# Fitting a minibinder to a CheY-like receiver domain

Let's begin with a phenylalanine. It sits near the C-terminus of our target, a CheY protein or CheY-like receiver domain from Chitinophaga, and offers an aromatic ring beside a helix that mixes polar and hydrophobic side chains.

Here is the target: MRSPKIQIILADDDQDDCLLIEDALTELPLDFQLMIVHDGDSLINRLHALHDSELPDVLYLDLNMPRKGGLECLHEIKASDKLKSLPVVICSTSMEEEIADTVYKQGACFYIKKPTDFTHLKEVLHLSINYIRNHAWERPLRENFVLTGDFNKSII

And here is the starting binder, 82 residues long: LEEVRQLAEKARALIRIIIEDIREGKFGPQLGYNFALLEMMLWQLGELIKKYPNDPEVKRLEAEVAEAVAELEEEIEKAANQ

A model of the two together, with the target as the first chain:
């Protein structure tokens, strides 16, 4: 009956994007707790200060943040014995194949091209959270790595 | 109404794919991805059918999806008992 409350950190310096993502999460059929950080230094400091039992179930990490960007954060997270098992979903307003390949090789779980459509935003969040909740140790295949929210076209 | 029909058809098609993978023992990340996708589609379908209360076509489509889900649940249980 009651699903475990999923612990989410969102690292994104754009307050409008943060509000939109929180609104989308509220509409999903899941129970969650959201912590928002607005820069990479704050993110890394927070993650290191948490005990292992307090680490989030998933991190949504924007690529473009002040002082320490998302690529640098991903690298530091995956280089840390404490943090490397943390599922990380990269978020960006654009999708460049070379960057998607790089973050995939560095151990990110998904790459979300931030949809402009609120329904598509809910879809990518729903899919990524449920996959990670049930399969956190095993990343998706590269062909399923990039999420854009246009899933209705991809099933025959 | 067409949107309900399309989503129901896609959910049933995905269920058939998942069942085939289970029967063939294909338990990798693709199966996990397809389960997450199905869960999303079923949630969307549940929300969408609320727009058509008491529509006989929508009730028929819902029943067909429910039957496919029941078949999937049987296949999951069967695999878990091997």
């Amino acid at each position: 009956m009651r699903s475990p409350k999923i612990q989410i950190i969102l690292a994104d310096d754009d307050q409008d994007d943060c509000l939109l993502i929180e609104d989308a999460l509220t509409e999903l059929p899941l129970d969650f707790q959201l912590m928002i950080v607005h820069d990479g230094d704050s993110l890394i400091n927070r993650l290191h200060a948490l005990h292992d039992s307090e680490l989030p179930d998933v991190l949504y990490l924007d690529l473009n943040m002040p002082r320490k960007g998302g690529l640098e954060c991903l690298h530091e997270i995956k280089a840390s014995d404490k943090l490397k098992s943390l599922p990380v979903v990269i978020c960006s307003t654009s999708m460049e194949e070379e960057i998607a390949d790089t973050v995939y090789k560095q151990g990110a779980c998904f790459y979300i091209k931030k949809p402009t459509d609120f329904t598509h935003l809910k879809e990518v969040l729903h899919l990524s959270i449920n996959y990670i909740r049930n399969h956190a140790w095993e990343r998706p295949l590269r062909e399923n790595f990039v999420l854009t929210g246009d899933f209705n076209k991809s099933i025959i | 109404l067409e949107e309900v029909r399309q989503l129901a058809e896609k959910a049933r098609a995905l269920i058939r794919i998942i069942i085939e993978d289970i029967r063939e023992g294909k338990f990798g990340p693709q199966l996990g991805y397809n389960f997450a996708l199905l869960e999303m589609m079923l949630w969307q379908l549940g929300e969408l059918i609320k727009k058509y209360p008491n529509d006989p076509e929508v009730k028929r489509l819902e029943a067909e999806v429910a039957e496919a889900v029941a078949e999937l649940e049987e296949e999951i249980e069967k695999a878990a008992n091997q």

That phenylalanine is Phe151, and the nearby target helix presents Glu123, His126, Leu127, Asn130 and Tyr131. The binder lays its second helix across this surface, from Pro29 to Gln44. All the structures here are computed, so every effect on binding is a prediction rather than a measurement.

## 1. K10M/M40Y

We start with K10M/M40Y, and predicted affinity falls sharply against the starting design. On the binder's first helix, Met10 rests against target Asn152, which lysine only grazes. Mid-interface, binder Met40 touches target Glu123, His126 and Phe151, but tyrosine loses Phe151. Nearby, binder Trp43 loses target Lys122 and His126, and binder Gln44 its hydrogen bond to Glu123. Perhaps the rigid ring displaces its neighbours.

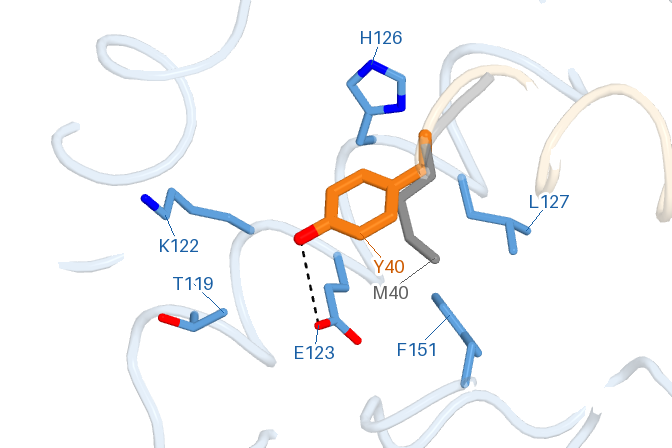
M40Y, with the old side chain gray, the new one orange, and target residues including Glu123, His126 and Phe151 blue. Each close-up shows one of several predicted models, with close polar atoms joined by dashes; a bond that most other predictions lack is treated as absent in the text.

## 2. A36V/E39A

A36V/E39A, both on the second helix, is predicted to be very damaging. Valine keeps alanine's contacts with target Asn130 and Tyr131 and adds Leu127, while trimming binder Glu39 removes its packing against target His126 and Asn130. Other contacts go too, including binder Tyr33 against target Phe110. So a local gain can accompany losses along the helix.

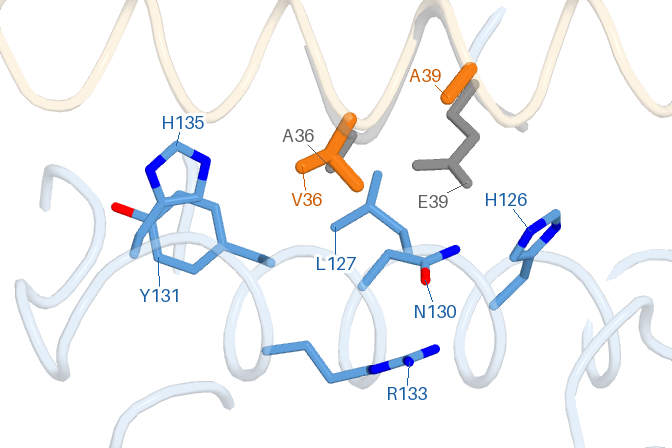
A36V/E39A beside target His126, Leu127, Asn130 and Tyr131.

## 3. A36D/E39N

With A36D/E39N at the same positions, predicted affinity falls far below that of the start. This candidate has no reliable bound arrangement, so we cannot read its contacts. One plausible cost is pressing a charged aspartate against target Asn130 and Tyr131, where alanine places just a methyl group.

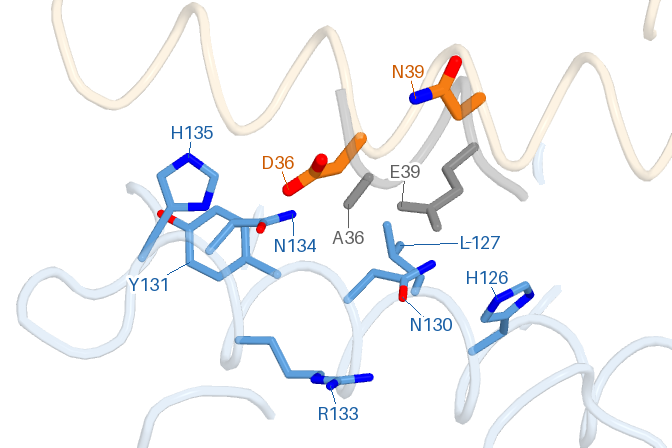
A36D/E39N with target His126, Asn130, Tyr131 and their neighbours.

## 4. L7E/M40R

Next comes L7E/M40R, which is predicted to be severely damaging. Binder Leu7, on the first helix, has no consistent target contact beforehand, whereas Met40 lies against target Glu123, His126 and Phe151. Arginine might seem a natural partner for that glutamate, but its bulk and charge may be hard to bury. The docking is too uncertain to tell.

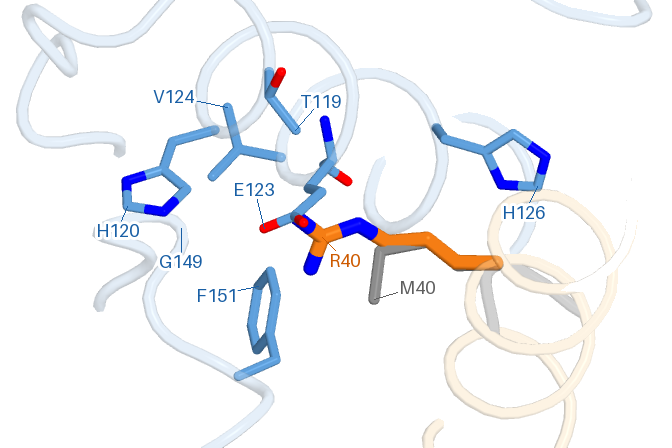
M40R laid onto the earlier design's pose, near target Glu123, His126 and Phe151.

## 5. L14K/A36E/E39N

Predicted affinity falls steeply with L14K/A36E/E39N. Binder position 14 makes no stable target contact either way. Glu36 adds hydrogen bonds to target Asn134 and His135, but binder Asn39 only brushes His126, and binder Leu37 and Met41 both lose target Ile155. The new bonds apparently cannot pay for what is lost.

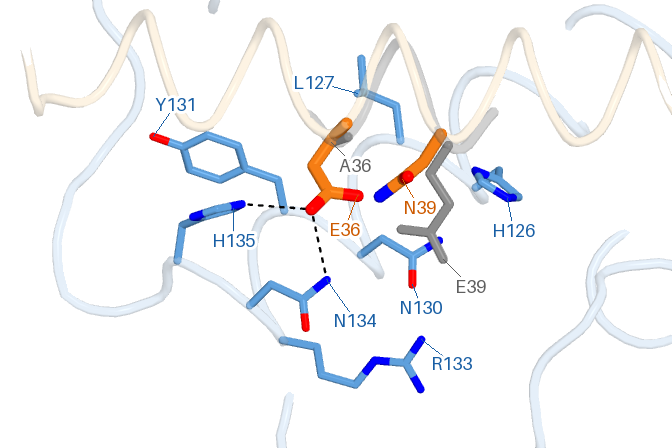
A36E/E39N among target His126, Asn130, Tyr131, Asn134 and His135.

## 6. Y33W/Q44G

Now take Y33W/Q44G: predicted affinity falls a long way. Tryptophan keeps tyrosine's contacts with target Phe110, Leu127, Tyr131 and Asn144, and reaches Leu147 and Phe151 as well. Glycine, however, gives up the hydrogen bond to target Glu123, and generally destabilizes helices. It could be masking a useful tryptophan, but we cannot separate the two.

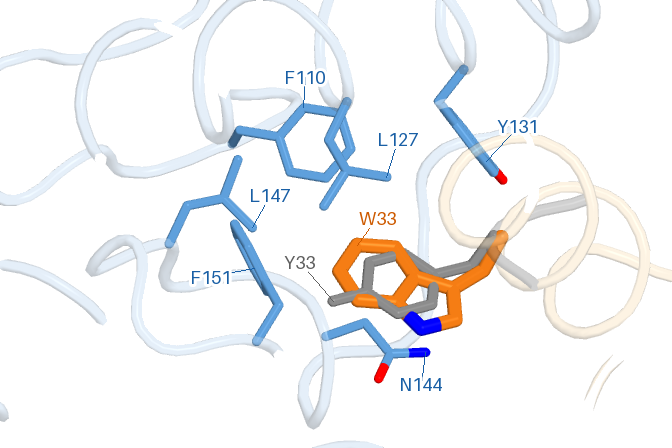
Y33W surrounded by target Phe110, Leu127, Tyr131, Asn144, Leu147 and Phe151.

## 7. G32A/M40A

G32A/M40A is predicted to be advantageous over the start. Binder Ala32 settles against target Tyr131, which glycine scarcely reaches, and Ala40 keeps target His126 and Phe151 while releasing Glu123. Binder Met41 and Gln44 now meet Phe151 too, and the backbone of Ala36 hydrogen-bonds to target Asn130. Less bulk at 40 may let the helix sit closer, and replacing glycine may steady it. We carry both mutations forward in the best design so far.

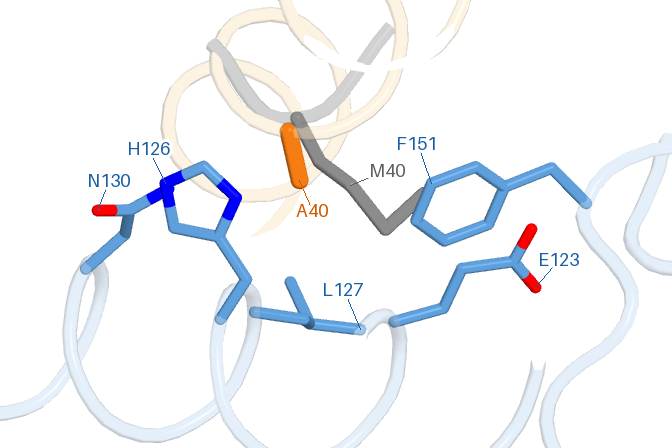
M40A facing target Glu123, His126, Leu127, Asn130 and Phe151.

## 8. K10L/Q30E/A36L

On that background we try K10L/Q30E/A36L, and predicted affinity falls heavily. Beforehand, each position makes a hydrogen bond: Lys10 to the backbone of target Asn152, Gln30 to target Asn144, and Ala36, through its backbone, to target Asn130. No dependable complex emerges afterwards. Losing lysine's amino group or crowding position 36 could each contribute.

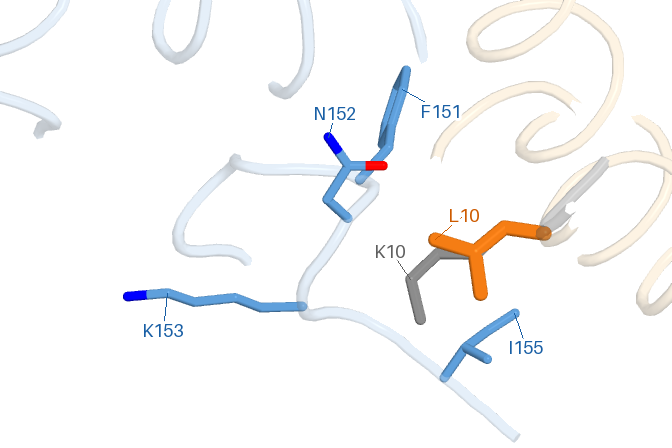
K10L superimposed on the earlier design's pose, with target Phe151, Asn152, Lys153 and Ile155.

## 9. I17L/A40E/Q44K

The candidate I17L/A40E/Q44K is predicted to be strongly damaging. Binder Lys44 forms a salt bridge with target Glu123, and binder Glu40 hydrogen-bonds to His126, but Glu40 also brings its negative charge close to Glu123. On the first helix, Leu17 loses isoleucine's contact with target Ile156. The Ala36 backbone bond and Met41's packing against target Phe151 disappear too, suggesting a less snugly seated helix.

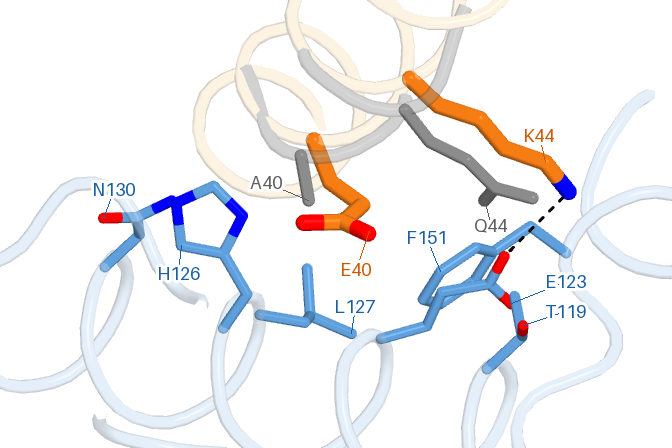
A40E/Q44K opposite target Glu123, His126 and Phe151.

## 10. P29H/A40Y

For P29H/A40Y, predicted affinity falls by a wide margin. Binder Pro29 ordinarily meets target loop residues Glu138 and Leu141, but this candidate cannot be placed with confidence. Tyrosine at 40 again accompanies a large loss, which fits crowding, although the histidine may share the blame.

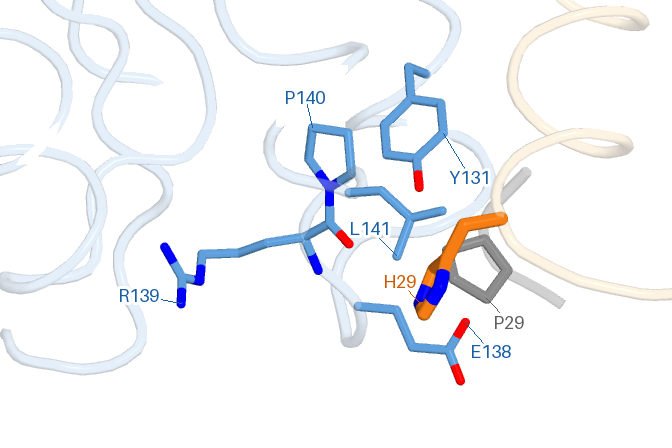
P29H near target Tyr131, Glu138, Arg139, Pro140 and Leu141.

## 11. K10E/L37I

K10E/L37I is predicted to be damaging. Reversing the charge at binder position 10 trades packing and a hydrogen bond at target Asn152 for a salt bridge with Lys153. Binder Ile37 touches target Leu127 and Phe151 just as leucine does. The trade may be a poor one, or isoleucine's branching near the backbone may suit the helix less.

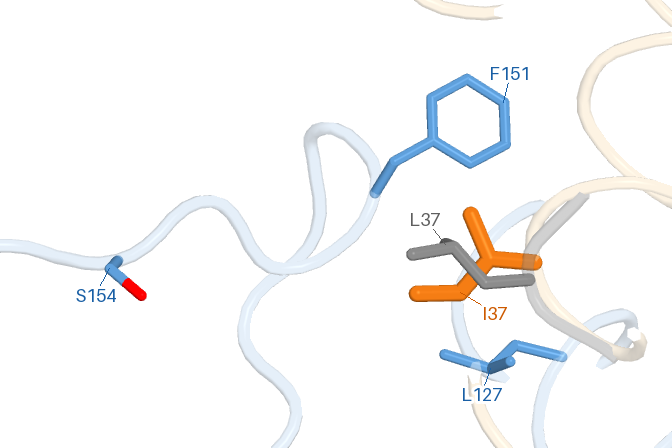
L37I alongside target Leu127, Phe151 and Ser154.

## 12. Q6Y/K10F

Put Q6Y/K10F on the first helix, and predicted affinity falls substantially. Tyr6 hydrogen-bonds to target Asn152, which glutamine hardly touches. Phe10 abandons lysine's partner, Asn152, for target Phe151 and Ile155, while binder Ala40 and Gln44 lose Phe151. The new ring may be competing with the second helix for that phenylalanine.

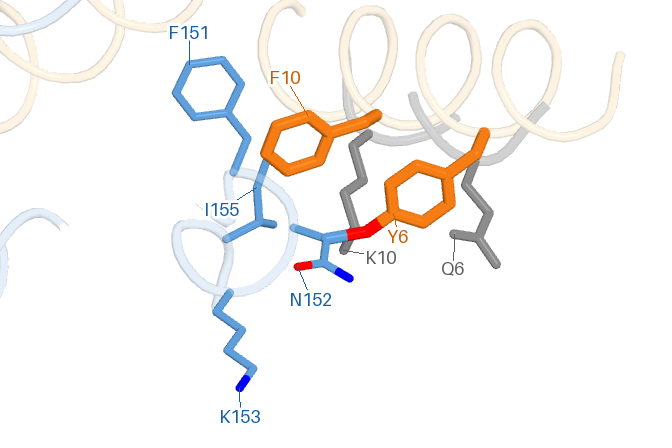
Q6Y/K10F with target Phe151, Asn152, Lys153 and Ile155.

## 13. P29V/M41F

With P29V/M41F, predicted affinity falls. Valine preserves proline's contacts with target Glu138 and Leu141. Binder Phe41 keeps target Phe151 and adds Ile155, yet binder Ala40 and Gln44 again lose Phe151. As in the previous candidate, an added ring there seems to disturb existing packing.

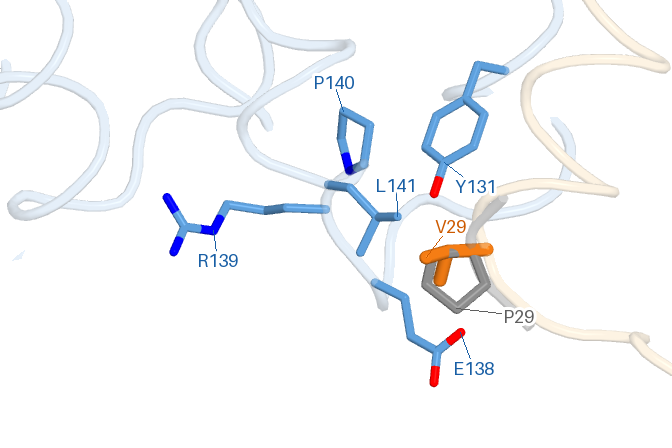
P29V beside target Glu138, Leu141 and neighbouring residues.

## 14. E3D/A13E/W43F

Now E3D/A13E/W43F: predicted affinity rises. Binder Asp3, like the glutamate before it, only skims target Asn152. Glu13 reaches target Ile156, where alanine has no regular partner. Phe43 retains tryptophan's contacts with the target's Leu28, Pro29 and His126, so a smaller ring appears sufficient. We cannot credit any one mutation, and all three join the best design so far.

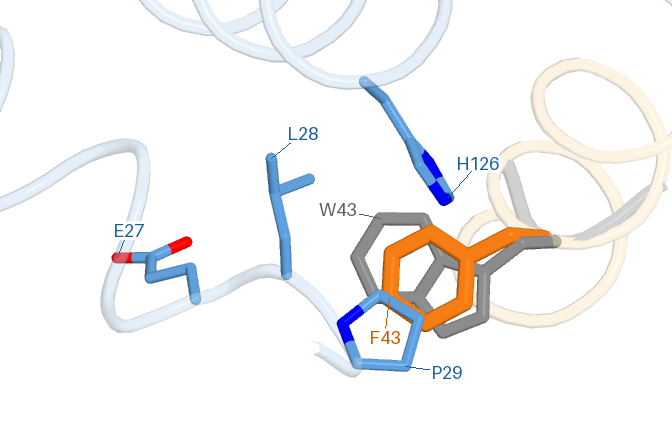
W43F against target Glu27, Leu28, Pro29 and His126.

## 15. Q44S/K50A

Adding Q44S/K50A is predicted to be advantageous. In the preceding design, binder Gln44 touches target Phe151 but no longer hydrogen-bonds to Glu123; serine restores that bond from a shorter side chain. Position 50 has no lasting target contact either way. Binder Ala40 gains target Leu127, and binder Glu47 forms a salt bridge with target Lys122, though it also approaches the like-charged Glu27. Closer seating may explain the gain, and we keep both mutations.

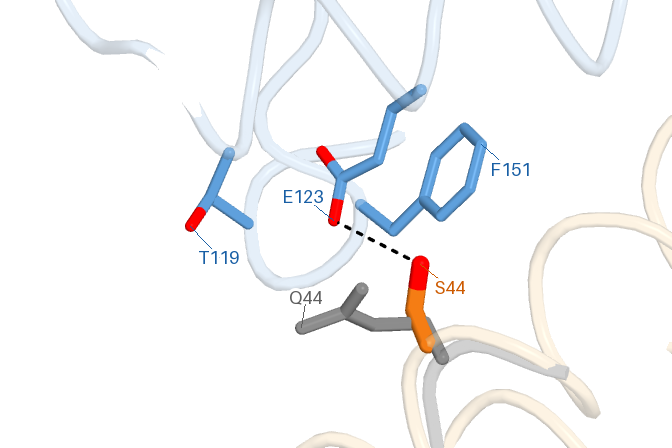
Q44S near target Thr119, Glu123 and Phe151.

## 16. P29M/A40Q/E47Y

With P29M/A40Q/E47Y, predicted affinity falls far below the best design so far. There is no trustworthy placement, so we reason from what is replaced: a proline against target Leu141, an alanine against target His126, Leu127 and Phe151, and a glutamate paired with target Lys122. Crowding at 40 and loss of the salt bridge are both plausible costs.

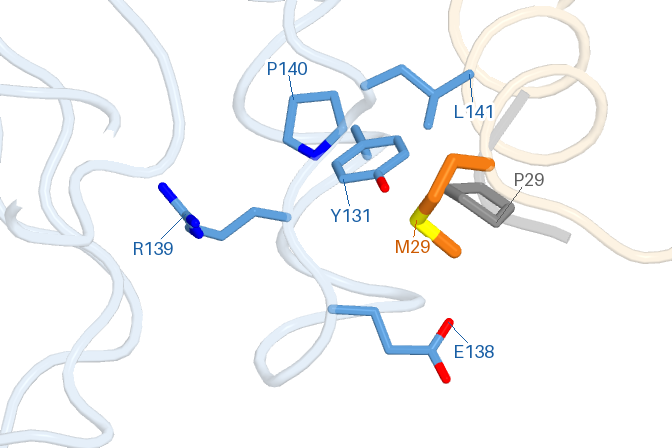
P29M with target Tyr131, Glu138, Arg139, Pro140 and Leu141.

## What this target wants

The overall best is candidate 15, carrying E3D/A13E/G32A/M40A/W43F/Q44S/K50A. Its predicted affinity is far above that of the start, and its interface is modelled with confidence.

Here is its sequence: LEDVRQLAEKARELIRIIIEDIREGKFGPQLAYNFALLEAMLFSLGELIAKYPNDPEVKRLEAEVAEAVAELEEEIEKAANQ

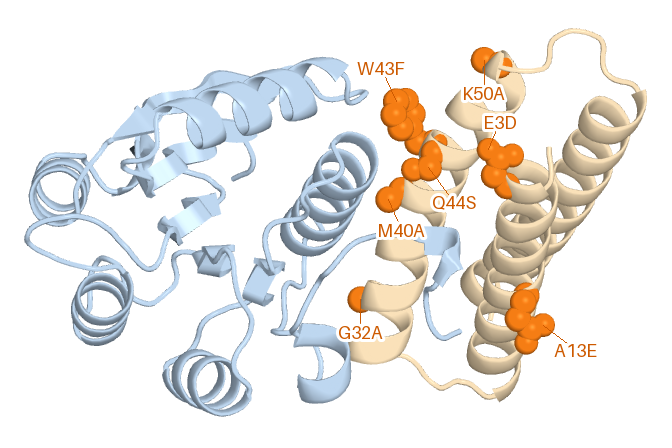
The whole final complex, with the target pale blue, the binder pale orange, and side chains that differ from the start as orange spheres.

The predictions favor a binder helix with small side chains where it meets the target helix: alanine at 32, 36 and 40, facing target His126, Leu127, Asn130 and Tyr131. Every candidate that enlarges an alanine at 36 or 40 fares much worse, though always alongside other mutations.

Around those alanines, they favor hydrophobic packing: an aromatic at 33 against target Phe110 and Tyr131, leucine at 37 and methionine at 41 against target Phe151, and phenylalanine at 43 against the target's Leu28 and Pro29. Polar partners line the edges, with binder Gln30, Ser44 and Glu47 meeting target Asn144, Glu123 and Lys122, respectively. From the first helix, Leu7, Lys10, Leu14 and Ile17 hold the target's C-terminal stretch, the lysine donating a hydrogen bond to its backbone.

Finally, the predictions argue against bulk or charge at 36 and 40, glycine at 44, and added rings at 10 or 41 that may compete for target Phe151. They favor new contacts that leave the rest of the helix seated.